# Side-chain choices in a minibinder against a response regulatory domain

The surface that the binder covered on its target, a response regulatory domain-containing protein, was formed by helices and their neighboring loops. It presented a patch of nonpolar side chains, together with two prolines and several charged residues, most of them acidic.

Target sequence: MERENMKIMICDDDQGILDVLEMLLEPEGFEVSKEIDSTLLFDRIKTEKPDLLLLDLWMPVLSGYDLIKKIRKDREVKNLPVIVLSASRNEKDIALETGANHFMAKPFDIEEIILLVNESLGR

The starting design was a helical minibinder of 65 residues.

Starting sequence: MNMRKLYFLLKPADKKEREAVHEHYLSNINKYLFFYFDGDPKKADESLQKAMADFAKFKEILKKA

Computed backbone of the complex, before any changes:
């Protein structure tokens, strides 16, 4: 292996979506960390220092928007690439204005999400 | 080199089996996504379970590479 495995963190309140994304990304050579509880995500980002975050917007208690804002204010992780996954296409502009780097509508195309992940990592 | 590229390059003799299993779990993932967002949780769960079984088999094939 010529390179370190990059770490992708995925936060979504649906276990099935977390499992699917892991199954799509693990064969591509990524380490995948899954987080179902949005209230734990920021501390895990600070601890685990992922290279990319895939983030659902609509989660109980703490929204993806609140998390993006918190990430962008933090000196250590403010530059973390963030791909937003959302069932509502009408939230694309707001997500990008809040600080997301990319937006993908659900349901997502398997090949498109893999390409977007690689692009976000500069690969 | 990522695992996907390594998978397709290293073992030509096993390539058809790997491709067949790979296509099956991706097909079941696509079915899961379709049924999940179409609001059919029973068919979504059936497709997810099939995808997970196929993925376990795919990982086993990769260990042999």
């Amino acid at each position: 292996m010529e390179r370190e495995n990059m770490k992708i963190m995925i936060c979504d309140d649906d276990q099935g979506i977390l499992d699917v994304l892991e199954m799509l990304l693990e064969p591509e050579g990524f380490e995948v960390s899954k987080e179902i509880d949005s209230t734990l995500l920021f501390d895990r980002i600070k601890t685990e220092k992922p290279d990319l975050l895939l983030l659902d917007l609509w989660m109980p208690v703490l929204s993806g928007y609140d998390l993006i804002k918190k990430i962008r204010k933090d000196r250590e992780v403010k530059n973390l690439p963030v791909i937003v996954l959302s069932a509502s296409r009408n939230e694309k502009d707001i997500a990008l204005e809040t600080g997301a780097n990319h937006f993908m509508a659900k349901p997502f195309d398997i090949e498109e999400i893999i390409l977007l992940v690689n692009e976000s990592l500069g690969r | 080199m990522n695992m996907r590229k390594l998978y397709f390059l290293l073992k030509p003799a096993d390539k058809k089996e790997r491709e067949a299993v790979h296509e099956h779990y991706l097909s079941n993932i696509n079915k899961y996504l379709f049924f999940y967002f179409d609001g059919d949780p029973k068919k979504a769960d059936e497709s997810l379970q099939k995808a997970m079984a196929d993925f376990a088999k795919f990982k086993e094939i990769l260990k042999k590479a």

Every structure and every change in binding described here was computed, not measured.

In the starting model, the binder's second helix laid I29, N30, Y32, L33, Y36 and F37 across a surface that included target I17, V20, F108 and I110. Its third helix covered target M23 and P27, and its first reached target E28. Each trial was built on the running best, initially the starting design, and compared with it.

## Trial 1: L26V and I29M

The predicted verdict on L26V with I29M was an impaired binder. On the binder's second helix, I29 had packed against target V20, M23, L24 and I110, while L26 grazed the last two. The variant could not be placed reliably on the target. Replacing a branched isoleucine with flexible methionine may have loosened the packing, but the two mutations were not tested separately. Neither was kept.

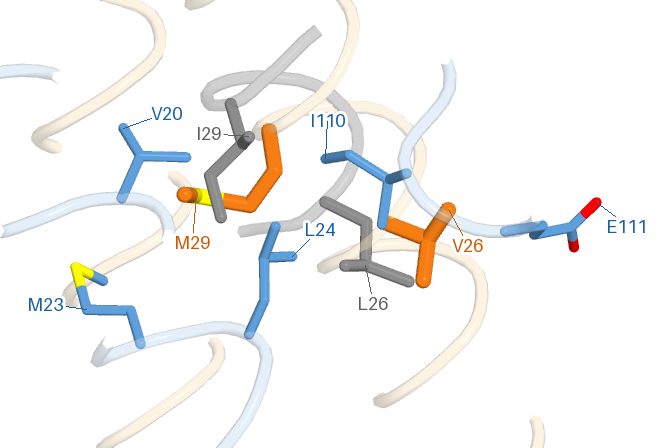
Binder I29M and L26V near target V20, M23, L24 and I110, with old side chains in gray, new ones in orange and target residues in blue. Here and below, any dashes link polar atoms that lie close in one sampled model; the text follows the consensus of the predictions, so the two can differ.

## Trial 2: F37M

Against the running best, F37M was predicted to be worse. Binder F37, on the second helix, had rested against target I17, K106 and P107, and no dependable pose emerged with methionine. Methionine is nonpolar but lacks a flat ring, which may have been what suited the proline and the hydrocarbon stem of the lysine. F37 stayed.

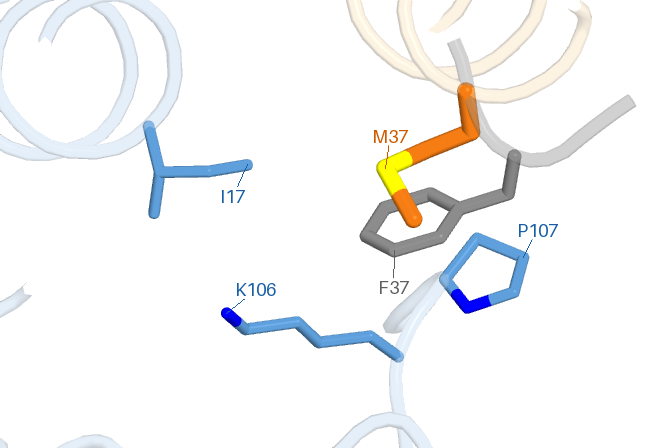
Binder F37M beside target I17, K106 and P107.

## Trial 3: F55I

F55I was predicted to destabilize the complex. From the binder's third helix, F55 had spanned target M23, E26 and P27. The variant's placement was uncertain, but a shorter side chain that branches near the backbone plausibly could not cover the same stretch. The mutation was dropped.

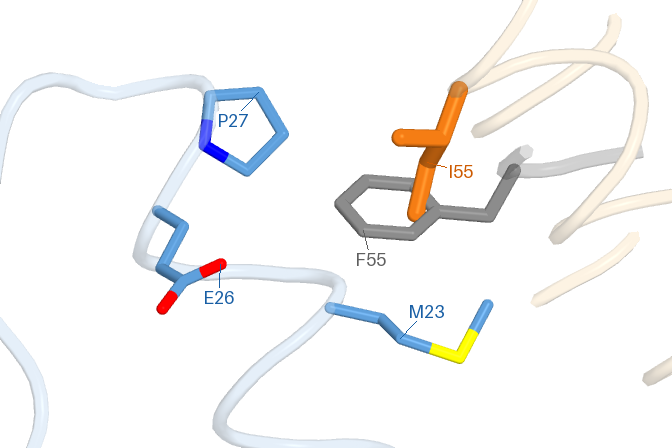
Binder F55I beside target M23, E26 and P27.

## Trial 4: F37L

The F37L variant was judged an impaired binder in the prediction. Its model did not establish whether leucine still reached target I17, K106 and P107. Since methionine had also ranked lower, nonpolar character alone seemed insufficient here, and the size or shape of the ring probably mattered. Phenylalanine was retained.

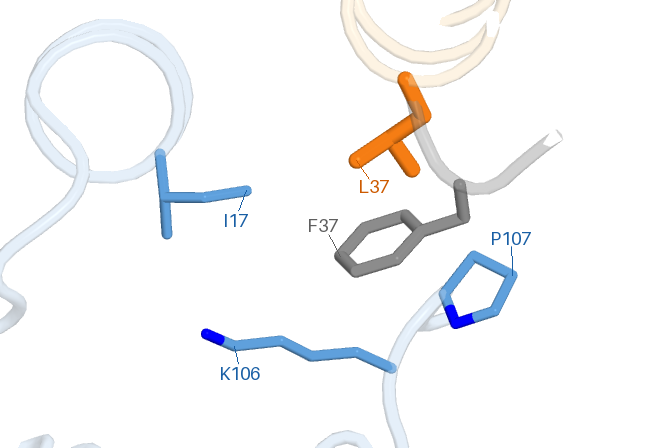
Binder F37L with target I17, K106 and P107.

## Trial 5: F55H

F55H ranked below the running best in predicted binding and was set aside. Histidine preserved a ring where binder F55 had met target M23, E26 and P27, yet the variant had no convincing pose. Its smaller, more polar ring may be a poorer partner for methionine and proline.

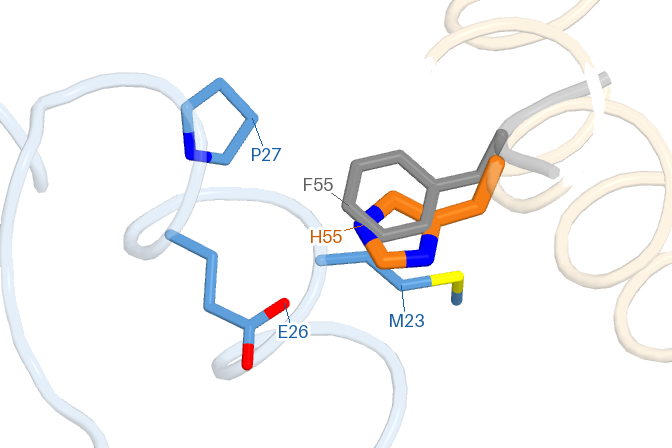
Binder F55H with target M23, E26 and P27.

## Trial 6: L33F

The computed outcome of L33F was a less stable complex. Binder L33, on the second helix, had packed against target F108. A second aromatic ring might seem a natural partner, but its bulk could have crowded the interface. Without a trustworthy pose, that remained an inference. L33 stayed.

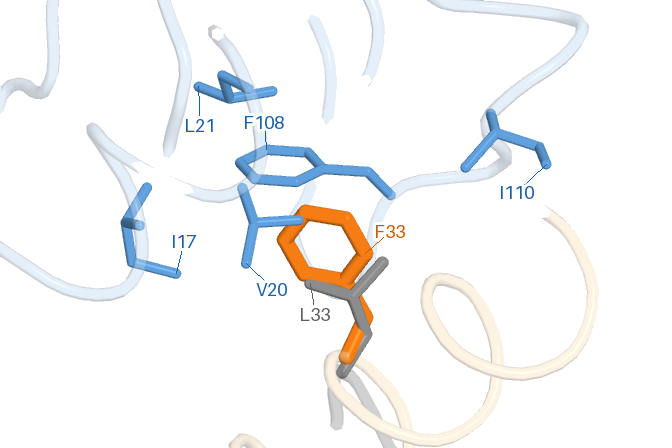
Binder L33F among target I17, V20, L21, F108 and I110.

## Trial 7: R4H

For R4H, the prediction was an impaired binder. Binder R4, on the first helix, had lain against target E28 and formed a salt bridge with it. The new contacts could not be assigned, but histidine is shorter and mostly uncharged at neutral pH, so it would probably have lost that pairing. Arginine was kept.

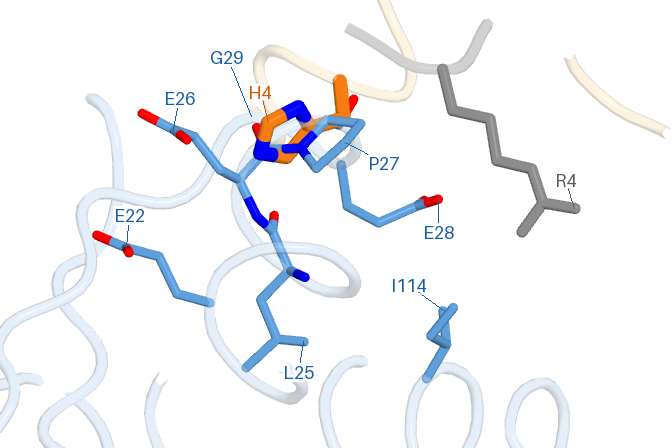
Binder R4H, laid onto the earlier design's pose, near target E26, P27, E28 and G29.

## Trial 8: M1R and L48F

Together, M1R and L48F were predicted to bind worse than the running best. Binder M1, at the chain's tip, had made no consistent contact, and L48, on the third helix, had only brushed target G16, V20 and M23. Those slight contacts did not explain the result, and the variant's position was unresolved. Both mutations were discarded.

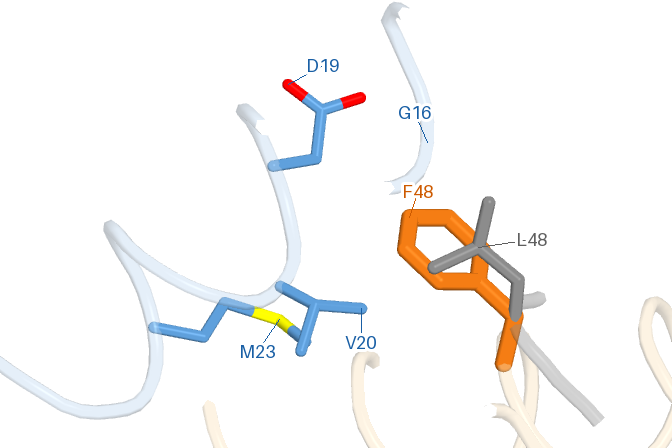
Binder L48F near target G16, D19, V20 and M23.

## Trial 9: F55R

F55R destabilized the modelled complex and was not kept. Arginine at this binder position could in principle have paired with target E26, but no reliable pose supported that idea. As with isoleucine and histidine, the likely cost was the loss of a broad nonpolar face over target M23 and P27.

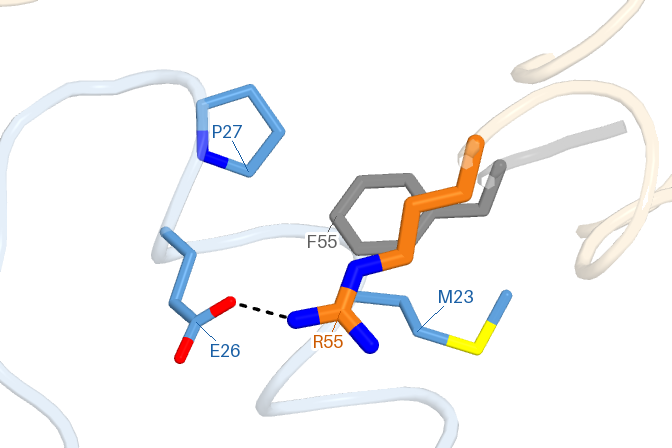
Binder F55R near target M23, E26 and P27.

## Trial 10: I29V and L48S

The computed verdict on I29V with L48S was impaired binding. Valine shortened the binder side chain that had met target V20, M23, L24 and I110, while serine put a small polar group where binder L48 had skimmed the target. Reduced nonpolar coverage was a plausible cause, although the pose was uncertain and neither mutation could be blamed alone. The running best was unchanged.

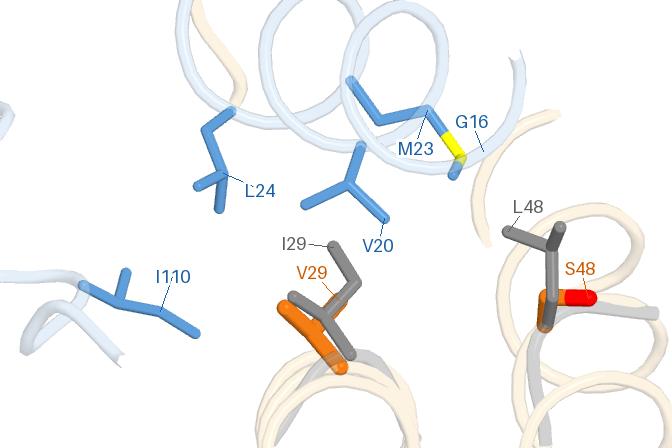
Binder I29V and L48S, laid onto the earlier design's pose, with target G16, V20, M23, L24 and I110.

## Trial 11: Y32T

Compared with the running best, Y32T came out worse in the prediction. Binder Y32, on the second helix, had covered target G16, I17 and V20 and hydrogen-bonded to the backbone of I17. Threonine's contacts were unresolved, but its hydroxyl sits much closer to the main chain and probably could not reach as far. Y32 stayed.

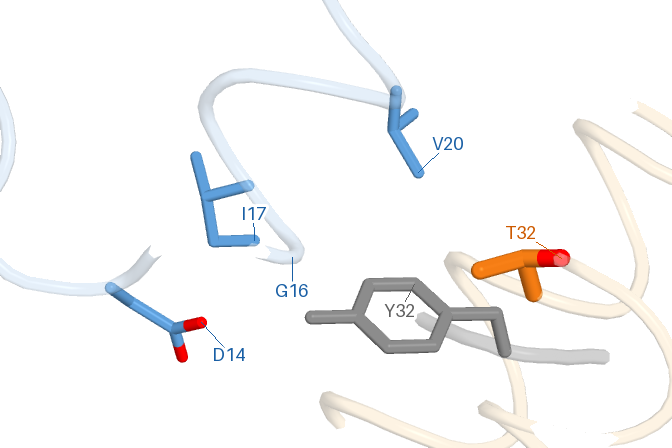
Binder Y32T beside target D14, G16, I17 and V20.

## Trial 12: Y32I

Y32I was expected to destabilize the complex, and it was dropped. No clear arrangement replaced the tyrosine's contacts with target G16, I17 and V20. A glycine leaves room for a ring to lie close against a helix, and the results with threonine and isoleucine suggested that short, branched side chains filled this space poorly.

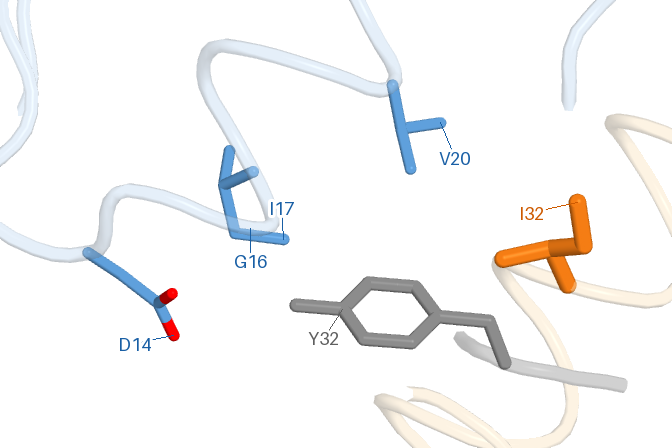
Binder Y32I with target D14, G16, I17 and V20.

## Trial 13: R18Y

The predicted verdict on R18Y was a greatly improved binder, and it became the running best. Binder R18, on the second helix, had made no steady contact, and the tyrosine only grazed target P27.

More changed elsewhere. Binder N2 gained hydrogen bonds to target N5 and the backbone of G29, binder Y25 gained one to the backbone of target M23, and binder F58 lost its packing against target P27. The mutation may have shifted how the binder sat, since its own light contact hardly explained so large a gain.

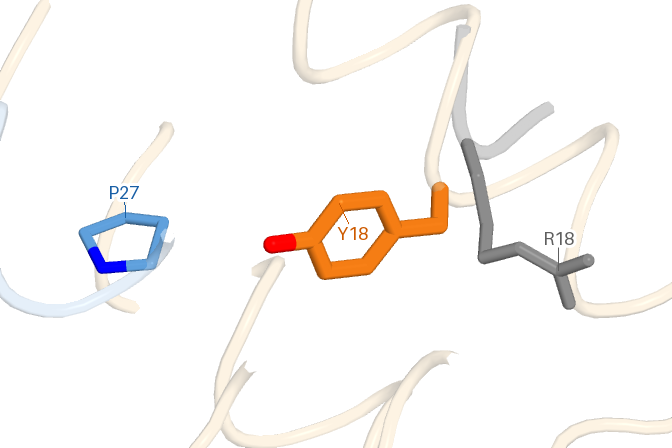
Binder R18Y near target P27.

## Trial 14: M3D and F55G

Against the running best, now carrying Y18, M3D with F55G was predicted to be far worse. Binder M3, on the first helix, had packed against target E26 and P27, and binder F55 against both of these and target M23. The variant had no credible pose. Aspartate may have been repelled by target E26, while glycine removed the ring and tends to weaken helices. Their effects could not be separated, and neither was kept.

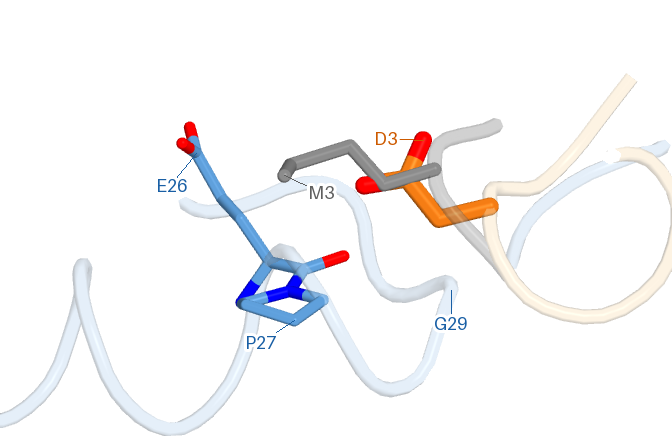
Binder M3D near target E26, P27 and G29.

## Trial 15: Y36K

Y36K strongly stabilized the predicted complex and was carried forward. Binder Y36, on the second helix, had hydrogen-bonded to target D14 and packed against D14 and I17. Lysine formed a salt bridge with D14 instead, suggesting that a positive charge suited this acidic loop residue better than a neutral hydroxyl.

Elsewhere, binder M3 gained a backbone-to-backbone hydrogen bond with target P27, and binder I29 picked up packing against target V20. Binder N2 lost its hydrogen bonds, and binder R4 its packing against target E28.

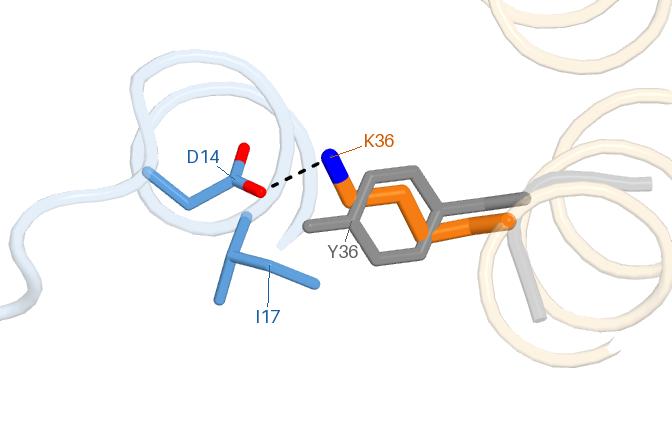
Binder Y36K beside target D14 and I17.

## Trial 16: L33F

On the background of Y18 and K36, L33F gave a severely impaired binder in the prediction. Leucine had touched target F108, whereas phenylalanine also reached target V20, L21 and I110. However, binder Y32 lost its packing against target G16 and its hydrogen bond to the I17 backbone, and binder M3 lost its backbone bond to target P27.

Binder N2 regained its bond to target N5, and binder R4 returned to target E28 but also approached the like charge of target R123. The larger ring seemed to have gained contacts by pushing other parts of the interface out of place. L33 was retained.

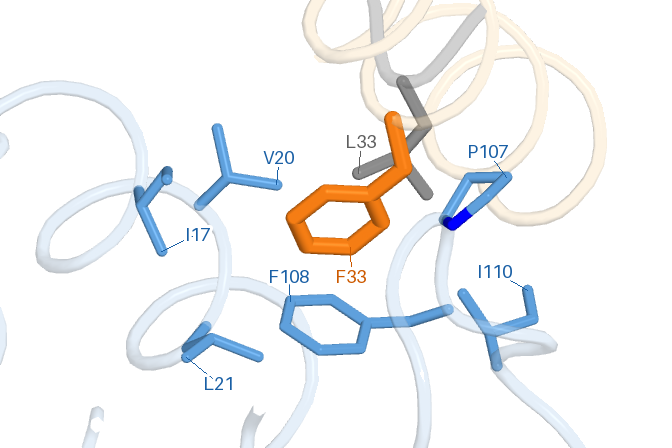
Binder L33F among target V20, L21, F108 and I110.

## Trial 17: Y25M and N30R

Y25M with N30R was predicted to be better than the running best, and both were kept. Both lay on the binder's second helix. M25 preserved the packing against target M23 but gave up the tyrosine's hydrogen bond to its backbone. Binder N30 had by now only brushed target I110, whereas R30 packed against it and formed a salt bridge with target E111.

Binder N2 recovered its hydrogen bonds to target N5 and G29, and binder R4 its packing against target E28. Binder M3 lost its backbone bond to target P27, and binder Y32 its packing against target I17. Arginine's long stem and charged tip offered an attractive explanation, but the gain belonged to the pair.

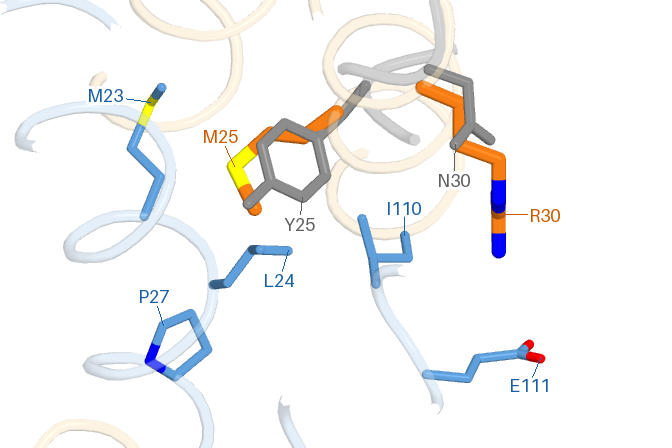
Binder Y25M and N30R with target M23, L24, P27, I110 and E111.

## Trial 18: Y18F

Y18F left the predicted stability of the complex about the same, so the running best kept tyrosine. Binder Y18 had lightly touched target P27, while phenylalanine made no lasting contact, and binder F55 also lost its packing against that proline. The hydroxyl therefore appeared to contribute little.

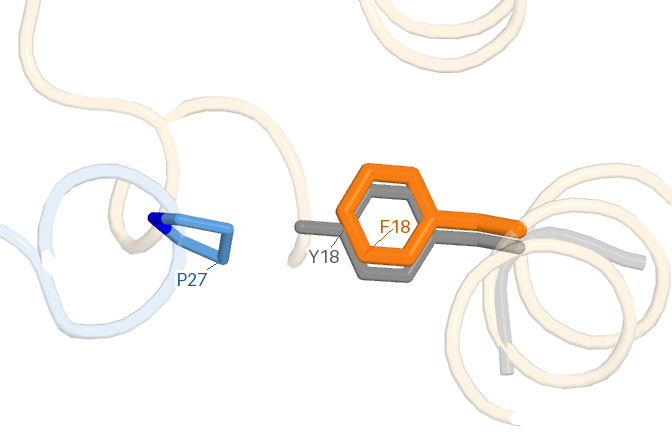
Binder Y18F near target P27.

## The final design

The overall best came from trial 17 and carried R18Y, Y25M, N30R and Y36K. It ranked far above the start in predicted binding, and its interface was modelled with confidence.

Final sequence: MNMRKLYFLLKPADKKEYEAVHEHMLSNIRKYLFFKFDGDPKKADESLQKAMADFAKFKEILKKA

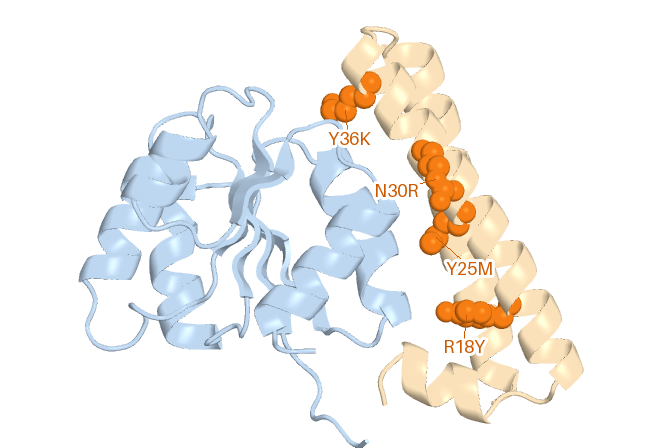
The whole final complex, with the target in pale blue, the binder in pale orange and the side chains that differ from the start as orange spheres.

## What this target wants from a binder

The predictions favored a closely fitted nonpolar center. Binder Y32 covered target G16 and V20, binder F37 covered target I17, K106 and P107, and binder F55 covered target M23, E26 and P27. These large aromatic side chains outranked every replacement tried. Binder position 33 favored leucine against target F108. Binder I29 and M3 also supplied packing, although they were changed only in paired mutations.

Around that center, the predictions favored long, positive side chains facing acidic ones: binder K36 at target D14, R4 near target E28 and, with M25 alongside it, R30 at target E111. Binder position 18 favored an aromatic ring, for reasons the contacts left unclear.

The changes to avoid, by these predictions, were smaller or nonaromatic side chains at binder positions 32, 37 and 55, histidine at position 4, and phenylalanine at position 33, even though it touched more of the target.